Side-chain swaps in a minibinder against a peptidase C39 domain

The target was a peptidase C39 domain-containing protein from Oscillatoriales cyanobacteria. The site combined a helix, neighbouring strands and loops, with exposed nonpolar side chains bordered by charged and polar ones. The binder, 64 residues long, met it with two helices. All structures and binding outcomes described here were computed rather than measured.

Target sequence: MIYNNIEDRNIFLRSVIIEEPNIGPQEELPTLFGAGGRWPVINEIIDPKVIRQQSNLSCGPACAEMLLRECGITNITQVTIENLTGVPTSASEIADALNQLSPASLHRWQGGYLDTSTSLAAFNLLLRTAKPWMAQMKEIGNRIAHMVVVDAFDETGLVLVRDPWEGTSYKMEIDQFLQVWSQIAVF

Starting binder sequence: MSLEEELEEVYEVYLDFLAAAAEKAGGDYDDESAQESFALAYALLDQFLEENGVDVEEFIRERQ

Predicted structure:
């Protein structure tokens, strides 16, 4: 199977002008970590467009509310979604709840592990088809994964993330995102 | 990139998804986990094609 070569070849989805986030190579590591210090992020800010999770276990329902809002459904909250899924919840349970709460003519929700040979292959497919989508993020040392919403790329090729942990938005370098993404998505 | 190039790239990722899932199941295409992965792969391809006005069954048939 020729799967590692796809990662190295970098599939061009759109014409993108990449600007350096730093002026010169003075520091290799970001100085800030998002989602309560879990992974490297860029420009994390409190963002009123982000639904803050209502409890330590409700990242899934909060992300699901954000997905519904992007579809124009603004009267369904994470409370309602959590009543269907419980907490903690899985990607497939979130997708099932979204399909119950929104019409199939609007969108058919799917959730699960994207069992591609590499996480980059799965990411590239989602980037082209789902806007936004939920990502389950891995964290070393925690038994319960965290969920975030991925919006797109910015004009410089950074991944745009809405994080329900503290109601923030931030950017991630693709390679940093792929290191902490479990390949589990809702789309 | 042109739409034709995007369609071919998405199709290649779809085929890679199917192959990886089948390989994990030891080539058992009837394996329950493999079938779930095939369904997810199909759903992703279908969503992309639908956004571009392309019928997924016709698209796949043309490439067999």
């Amino acid at each position: 199977m020729i799967y590692n070569n796809i990662e190295d070849r970098n599939i061009f989805l759109r014409s993108v002008i990449i600007e350096e986030p730093n002026i010169g190579p003075q520091e290799e590591l970001p100085t800030l970590f998002g989602a309560g210090g879990r992974w490297p992020v860029i420009n994390e800010i409190i963002d009123p467009k982000v639904i803050r999770q209502q409890s330590n276990l409700s990242c899934g329902p909060a992300c699901a509310e954000m997905l519904l809002r992007e579809c124009g459904i603004t009267n369904i909250t994470q409370v309602t979604i959590e009543n269907l899924t419980g907490v903690p919840t899985s990607a497939s349970e979130i997708a099932d709840a979204l399909n119950q709460l929104s019409p199939a003519s609007l969108h058919r929700w799917q959730g699960g592990y994207l069992d591609t040979s590499t996480s980059l292959a799965a990411f590239n497919l989602l980037l082209r088809t789902a806007k936004p989508w939920m990502a389950q993020m891995k964290e070393i040392g925690n038994r319960i994964a965290h969920m975030v919403v991925v919006d797109a790329f910015d004009e410089t090729g950074l991944v745009l993330v809405r994080d329900p942990w503290e109601g923030t938005s931030y950017k991630m370098e693709i390679d940093q995102f792929l290191q902490v993404w479990s390949q589990i998505a809702v789309f | 990139m042109s739409l034709e190039e995007e369609l071919e790239e998405v199709y290649e990722v779809y085929l890679d998804f199917l192959a990886a899932a089948a390989e994990k199941a030891g080539g058992d295409y009837d394996d329950e986990s493999a079938q779930e992965s095939f369904a997810l792969a199909y759903a992703l391809l279908d969503q992309f094609l639908e956004e571009n006005g392309v019928d997924v069954e016709e698209f796949i048939r043309e490439r067999q």

In the starting model, the binder's first helix ran along target residues L114 to S117, A121, L125 and R128. Its second helix faced the target's R108, Q110, G112 and F187 and also reached L114, L125, L126, R128 and T129. Every swap below was made in the binder, and each trial was built on and compared with the best design so far.

Trial 1. V10→M + L44→G came out behind the starting design in the prediction. Binder V10, in the first helix, had rested on target L125 and R128, while binder L44, in the second, lay against L114, L125, L126 and F187. The variant could not be placed confidently on the target. Glycine offers no side chain to such a nonpolar patch and tends to loosen helices, a plausible cause, although the longer methionine may have contributed.

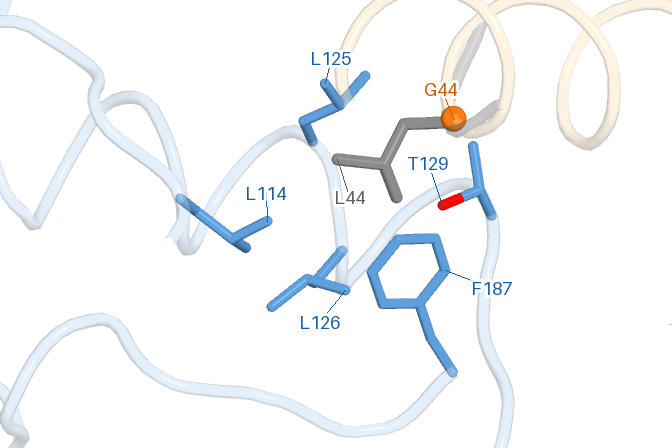
L44→G laid onto the earlier pose near target L114, L125, L126 and F187, with the old side chain gray, the new one orange and target residues blue. Dashes in these pictures mark polar contacts in a single prediction; the description keeps to bonds found in a majority of the models.

Trial 2. K24→E + L44→P was predicted to impair binding, and no reliable pose emerged. Binder K24, in the first helix, had formed a salt bridge with target D115, where glutamate would set one negative charge against another. Proline at 44 lacks the backbone NH needed for helical hydrogen bonding. Either swap could have been enough.

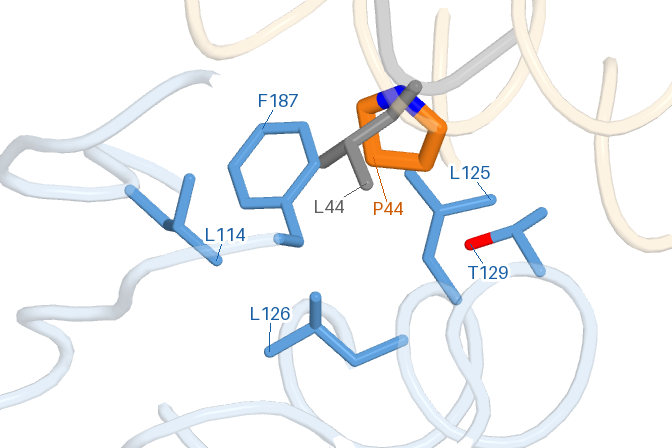
L44→P laid onto the earlier pose beside target L114, L125, L126 and F187.

Trial 3. For F17→E + K24→E, the predicted effect was negative. Binder F17, in the first helix, had covered the target loop at L114, D115 and T116. Trading its ring for a carboxylate while reversing the charge at 24 would crowd acidic groups around D115, which may be why the model found no convincing arrangement.

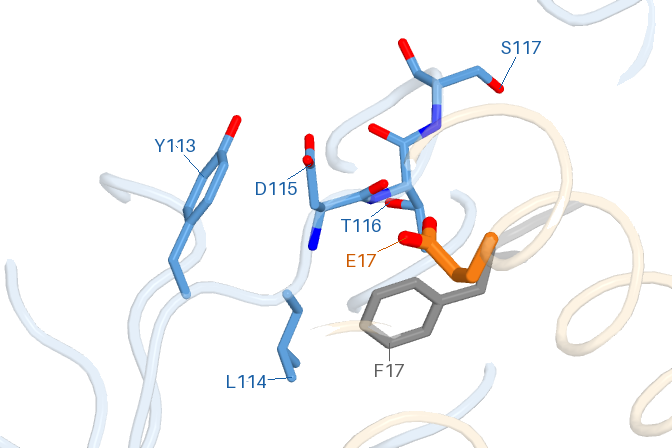
F17→E laid onto the earlier pose at target L114, D115 and T116.

Trial 4. A43→Y + Q47→T was expected to reduce affinity. In the binder's second helix, A43 had sat against target Q110, and Q47 had hydrogen-bonded to the backbone of R108 while touching F187. The variant's position was uncertain. Tyrosine may have been too large for the space, and threonine, which branches close to the backbone, poorly shaped to reach R108.

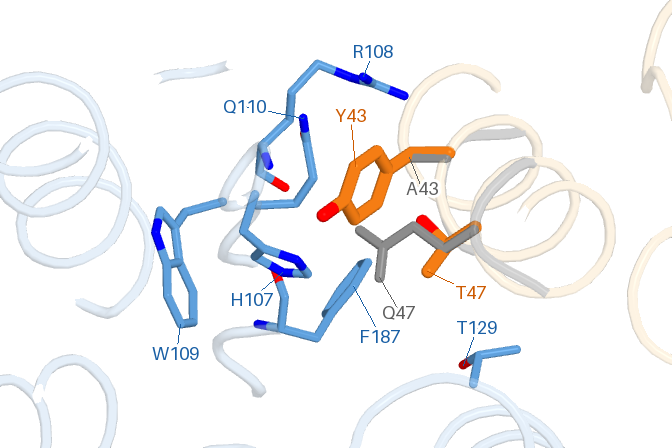
A43→Y + Q47→T laid onto the earlier pose near target R108, Q110 and F187.

Trial 5. E9→Y + L44→P was predicted to be harmful, again with no dependable pose. Binder E9, in the first helix, had paired with target R128, a salt bridge that tyrosine cannot make. Proline at 44 was the likelier culprit, since it would both distort the helix and withdraw leucine from the nonpolar patch.

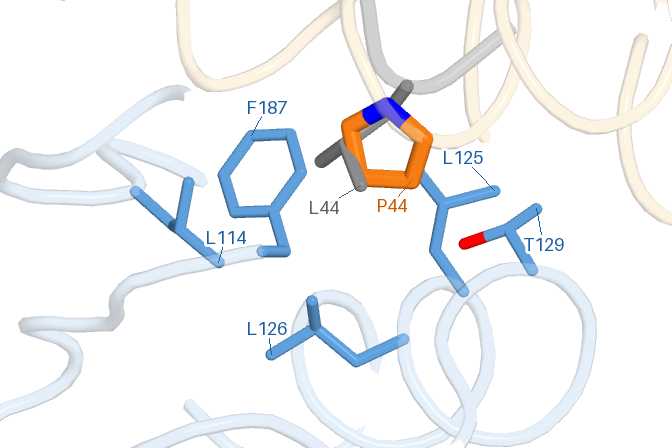
L44→P laid onto the earlier pose among target L114, L125, T129 and F187.

Trial 6. With A43→K + L44→R, the binder fell behind in the prediction and had no well-defined placement. Both new side chains were long and positive. Arginine would bring a charge among the target's leucines and F187, where shedding water is costly, while lysine would have to fit beside Q110, near the positive R108.

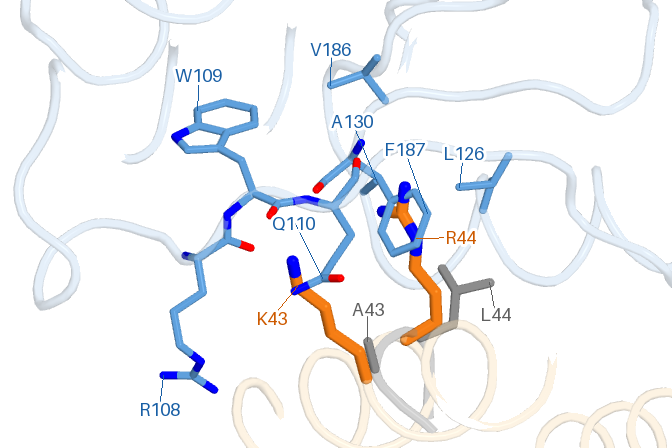
A43→K + L44→R laid onto the earlier pose near target R108, Q110, L126 and F187.

Trial 7. The predicted effect of F17→V + L44→G was negative. Both original binder residues had touched target L114, one from each helix. Shrinking them together presumably left too little nonpolar surface to hold the helices there, and the modelled complex was unreliable.

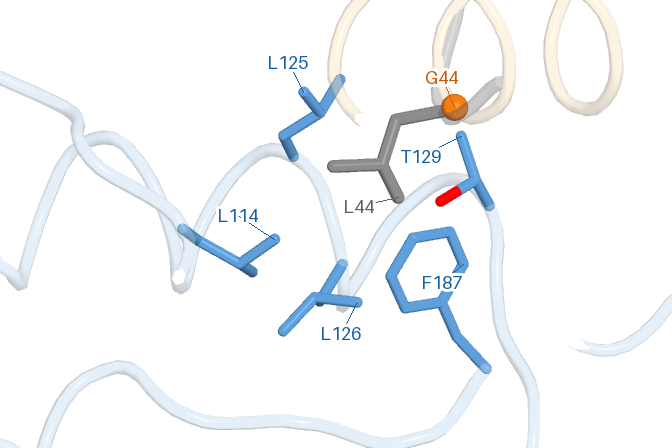
L44→G laid onto the earlier pose facing target L114, L125, L126 and F187.

Trial 8. M1→F + F48→Y was predicted to be harmless, with no clear gain. M1, at the binder's tip, had only grazed target R128, and phenylalanine made no lasting contact. At 48, in the second helix, tyrosine lay against target R128 and T129 just as phenylalanine had, suggesting room for a hydroxyl in this design. Neither swap was kept.

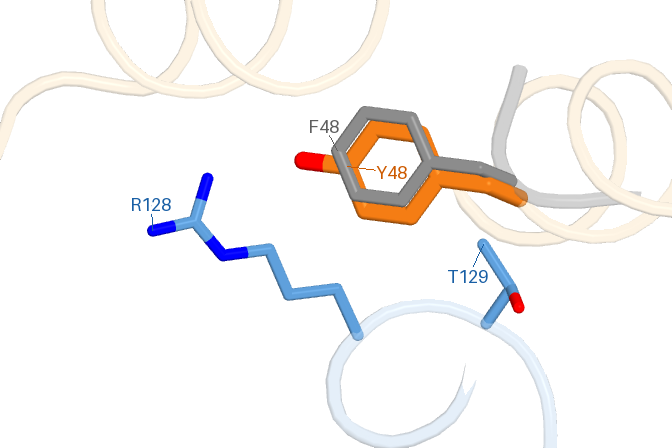
F48→Y beside target R128 and T129.

Trial 9. A21→R + F48→T was expected to lower affinity. Binder A21, in the first helix, had lain at the fringe of target D115, so arginine might in principle have formed a salt bridge, but no trustworthy pose supported one. Threonine removed the broad ring that had covered R128 and T129. The two effects could not be separated.

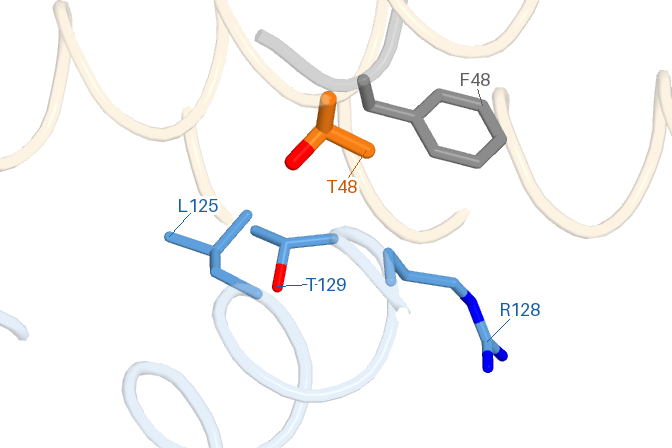
F48→T near target L125, R128 and T129.

Trial 10. L44→E + F48→Q was predicted to weaken binding and left the pose unresolved. These swaps turned two nonpolar residues on successive turns of the second helix polar. Glutamate in particular would find no charge partner among target L114, L125, L126 and F187.

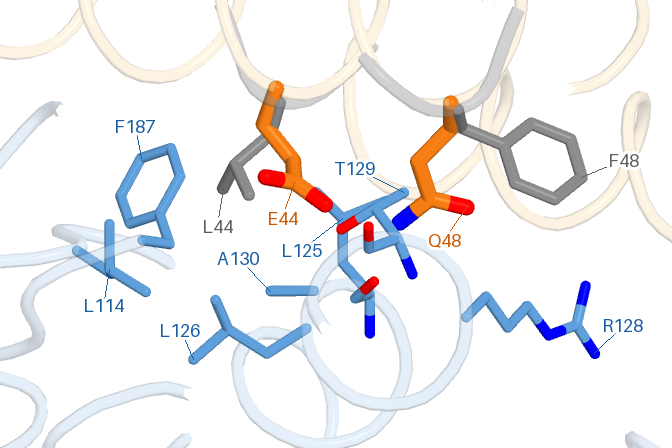
L44→E + F48→Q laid onto the earlier pose near target L125, R128, T129 and F187.

Trial 11. A20→P + L44→Q came out behind in the prediction, with no credible docking position. Binder A20 had fitted against target T116 and S117, and proline probably disturbed the first helix there. Glutamine at 44 was uncharged, but its amide still needed hydrogen bonds that the nonpolar patch was unlikely to supply.

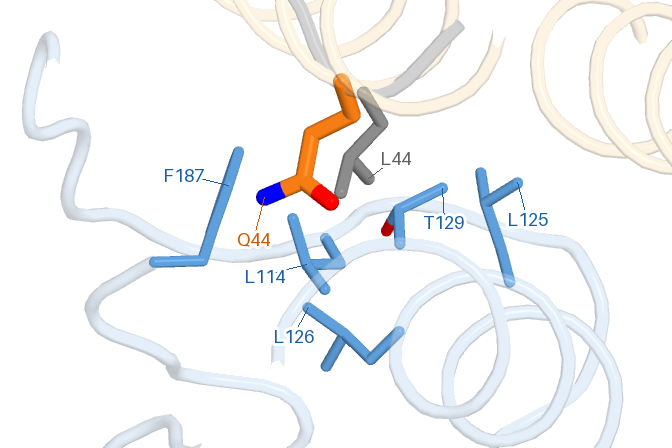
L44→Q laid onto the earlier pose beside target L114, L125, L126 and F187.

Trial 12. E9→V + F17→W was predicted to improve binding greatly. Binder W17 kept the contacts with target L114, D115 and T116 and reached L125 as well, so the larger ring apparently bridged the target's loop and helix. V9 gave up the salt bridge to R128 and made no persistent contact, while binder E6 came to rest on that arginine. Binder A21 settled against D115 and S37 hydrogen-bonded to it, although K24 kept only its salt bridge there, L44 left L114 and Q47 drew back from F187. The contacts pointed to tryptophan as the main contributor, but it was not tested alone. Both swaps were carried forward.

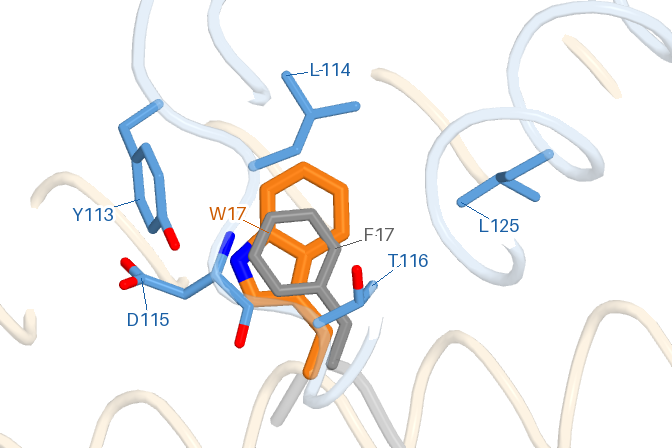
F17→W against target L114, D115, T116 and L125.

Trial 13. Q47→E + E51→A came out far behind the new best design in the prediction. Binder Q47 had by now been only loosely engaged, while E51, further along the second helix, had formed a salt bridge with target K131. E47 took over that bridge and touched T129, and A51 merely brushed T129. Binder A43 gained F187, but D16 lost its hydrogen bonds to target S117 and V13 left A121. Moving the charge along one helix may thus have shifted the other out of place.

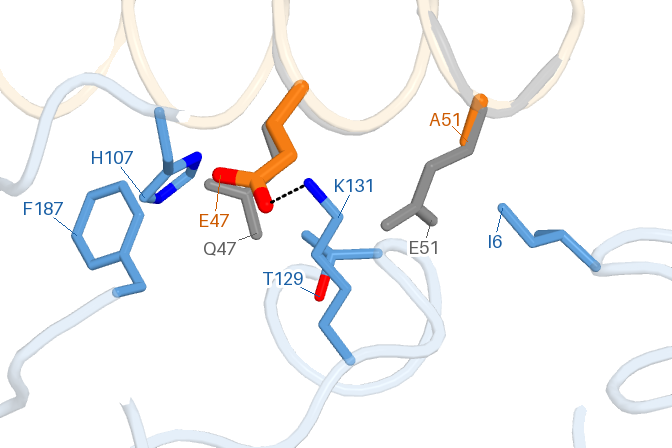
Q47→E + E51→A near target T129, K131 and F187, with the old binder laid onto the new pose.

Trial 14. A20→Q + K24→E was expected to reduce affinity sharply. Binder Q20 pressed on target D115 and S117, which alanine had touched only lightly, but E24 put a negative charge beside D115 in place of the salt bridge. Binder A21 and S37 both lost hold of D115, and L40 lost Q110. Repulsion was the likely explanation, possibly compounded by the added bulk at 20.

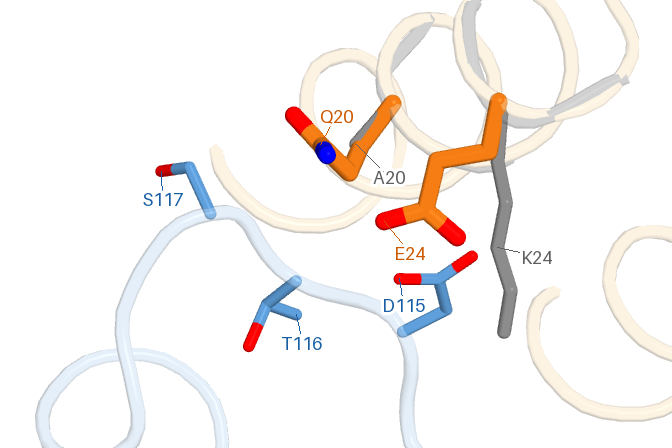
A20→Q + K24→E at target D115, T116 and S117, with the old binder laid onto the new pose.

Trial 15. L44→M + Q47→N had a large positive predicted effect. Binder M44 stayed on target L125 and F187 but gave up L126 and T129. Unlike the earlier replacements at 44, methionine was nonpolar, close to leucine in size and well suited to a helix. N47, shorter than the loosely held glutamine, lay against target R108 and hydrogen-bonded to both its backbone and its side chain. Elsewhere, binder V9 gained R128, V10 gained T129 and D16 sat closer on S117, while E6 and F48 no longer rested on R128 and V13 left A121. The new hydrogen bonds offered the simplest explanation, though the credit belonged to the pair. Both swaps were kept.

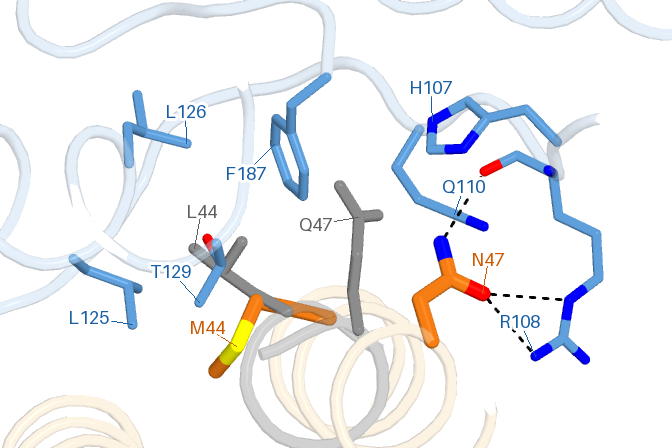
L44→M + Q47→N with target R108, L125 and F187.

Trial 16. M1→I + A20→L was predicted to be very harmful, and the binder could no longer be positioned with confidence. M1 had hardly met the target, whereas A20 sat against T116 and S117. Leucine was probably too bulky for that close approach, a reading consistent with the glutamine variant in trial 14.

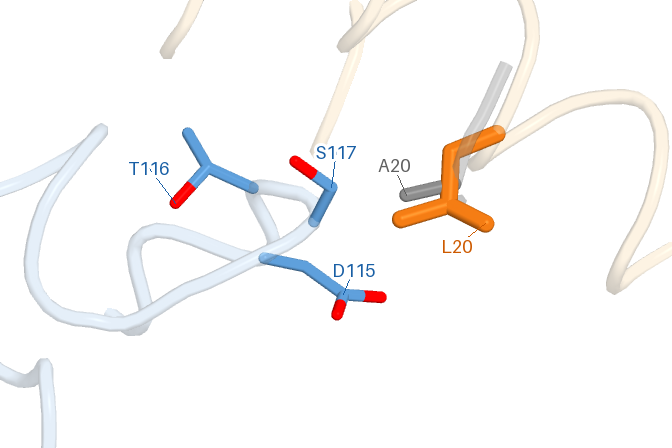
A20→L near target D115, T116 and S117.

Trial 17. V10→I + W17→F was predicted to impair binding severely. Binder I10 touched target R128 instead of L125 and T129. F17 kept L114 and T116 but lost D115 and L125, and binder D16 came away from S117 altogether. M44 picked up L114 and L126, evidently without making up the loss. Both swaps took contact away from L125, which may have unseated the first helix.

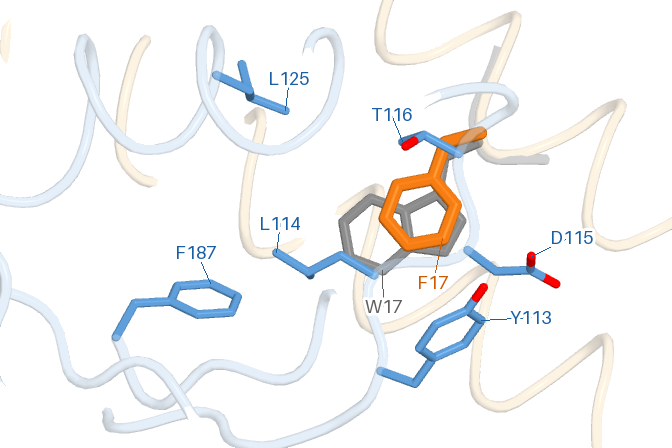
W17→F beside target L114, D115, T116 and L125.

Trial 18. W17→F + F48→Y fell far behind in the prediction and gave no reliable complex. Binder W17 had spanned the target loop and L125, and F48 had rested on T129. Tyrosine at 48 had been tolerated in trial 8, albeit in a different design, whereas phenylalanine at 17 also featured in the large loss of trial 17. Losing tryptophan was therefore the more probable cause.

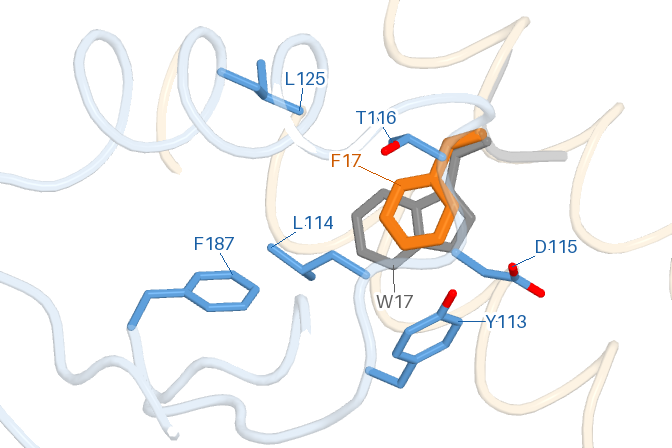
W17→F near target Y113, L114, L125 and F187.

The best design overall was that of trial 15, carrying E9→V + F17→W + L44→M + Q47→N. It came out far ahead of the start in the prediction, with a confidently modelled interface.

Final binder sequence: MSLEEELEVVYEVYLDWLAAAAEKAGGDYDDESAQESFALAYAMLDNFLEENGVDVEEFIRERQ

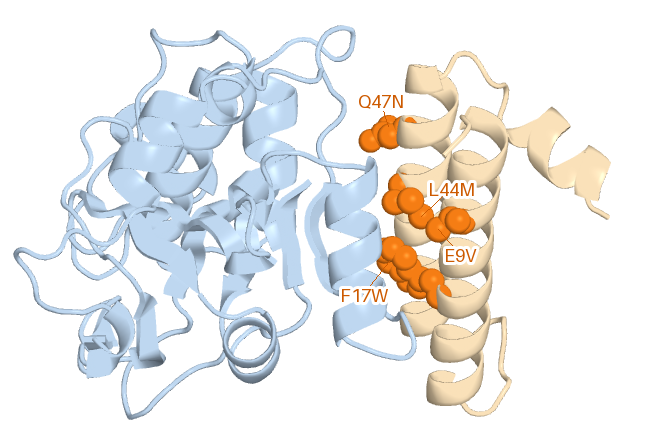
The whole final complex, with the target pale blue, the binder pale orange and the side chains that differ from the start as orange spheres.

For this target, the predictions favored a nonpolar centre: tryptophan at binder position 17, spanning target L114 to T116 and L125, and methionine or leucine at 44, against L125 and F187. Binder V10, V13, L40 and an aromatic ring at 48 extended that surface, with small alanines at 20 and 43 where the chains came close. Around it, the favored design matched the target's polar groups, with binder D16 on S117, K24 and S37 on D115, N47, D46 and E50 on R108, and E6 on R128, beside V9.

Because swaps came in pairs, the cautions are inferences. The predictions disfavored glycine, proline and polar or charged residues at 44, anything smaller than tryptophan at 17, bulk at 20 or 43, proline at 20, threonine or glutamine at 48, and a negative charge at 24 facing the target's D115.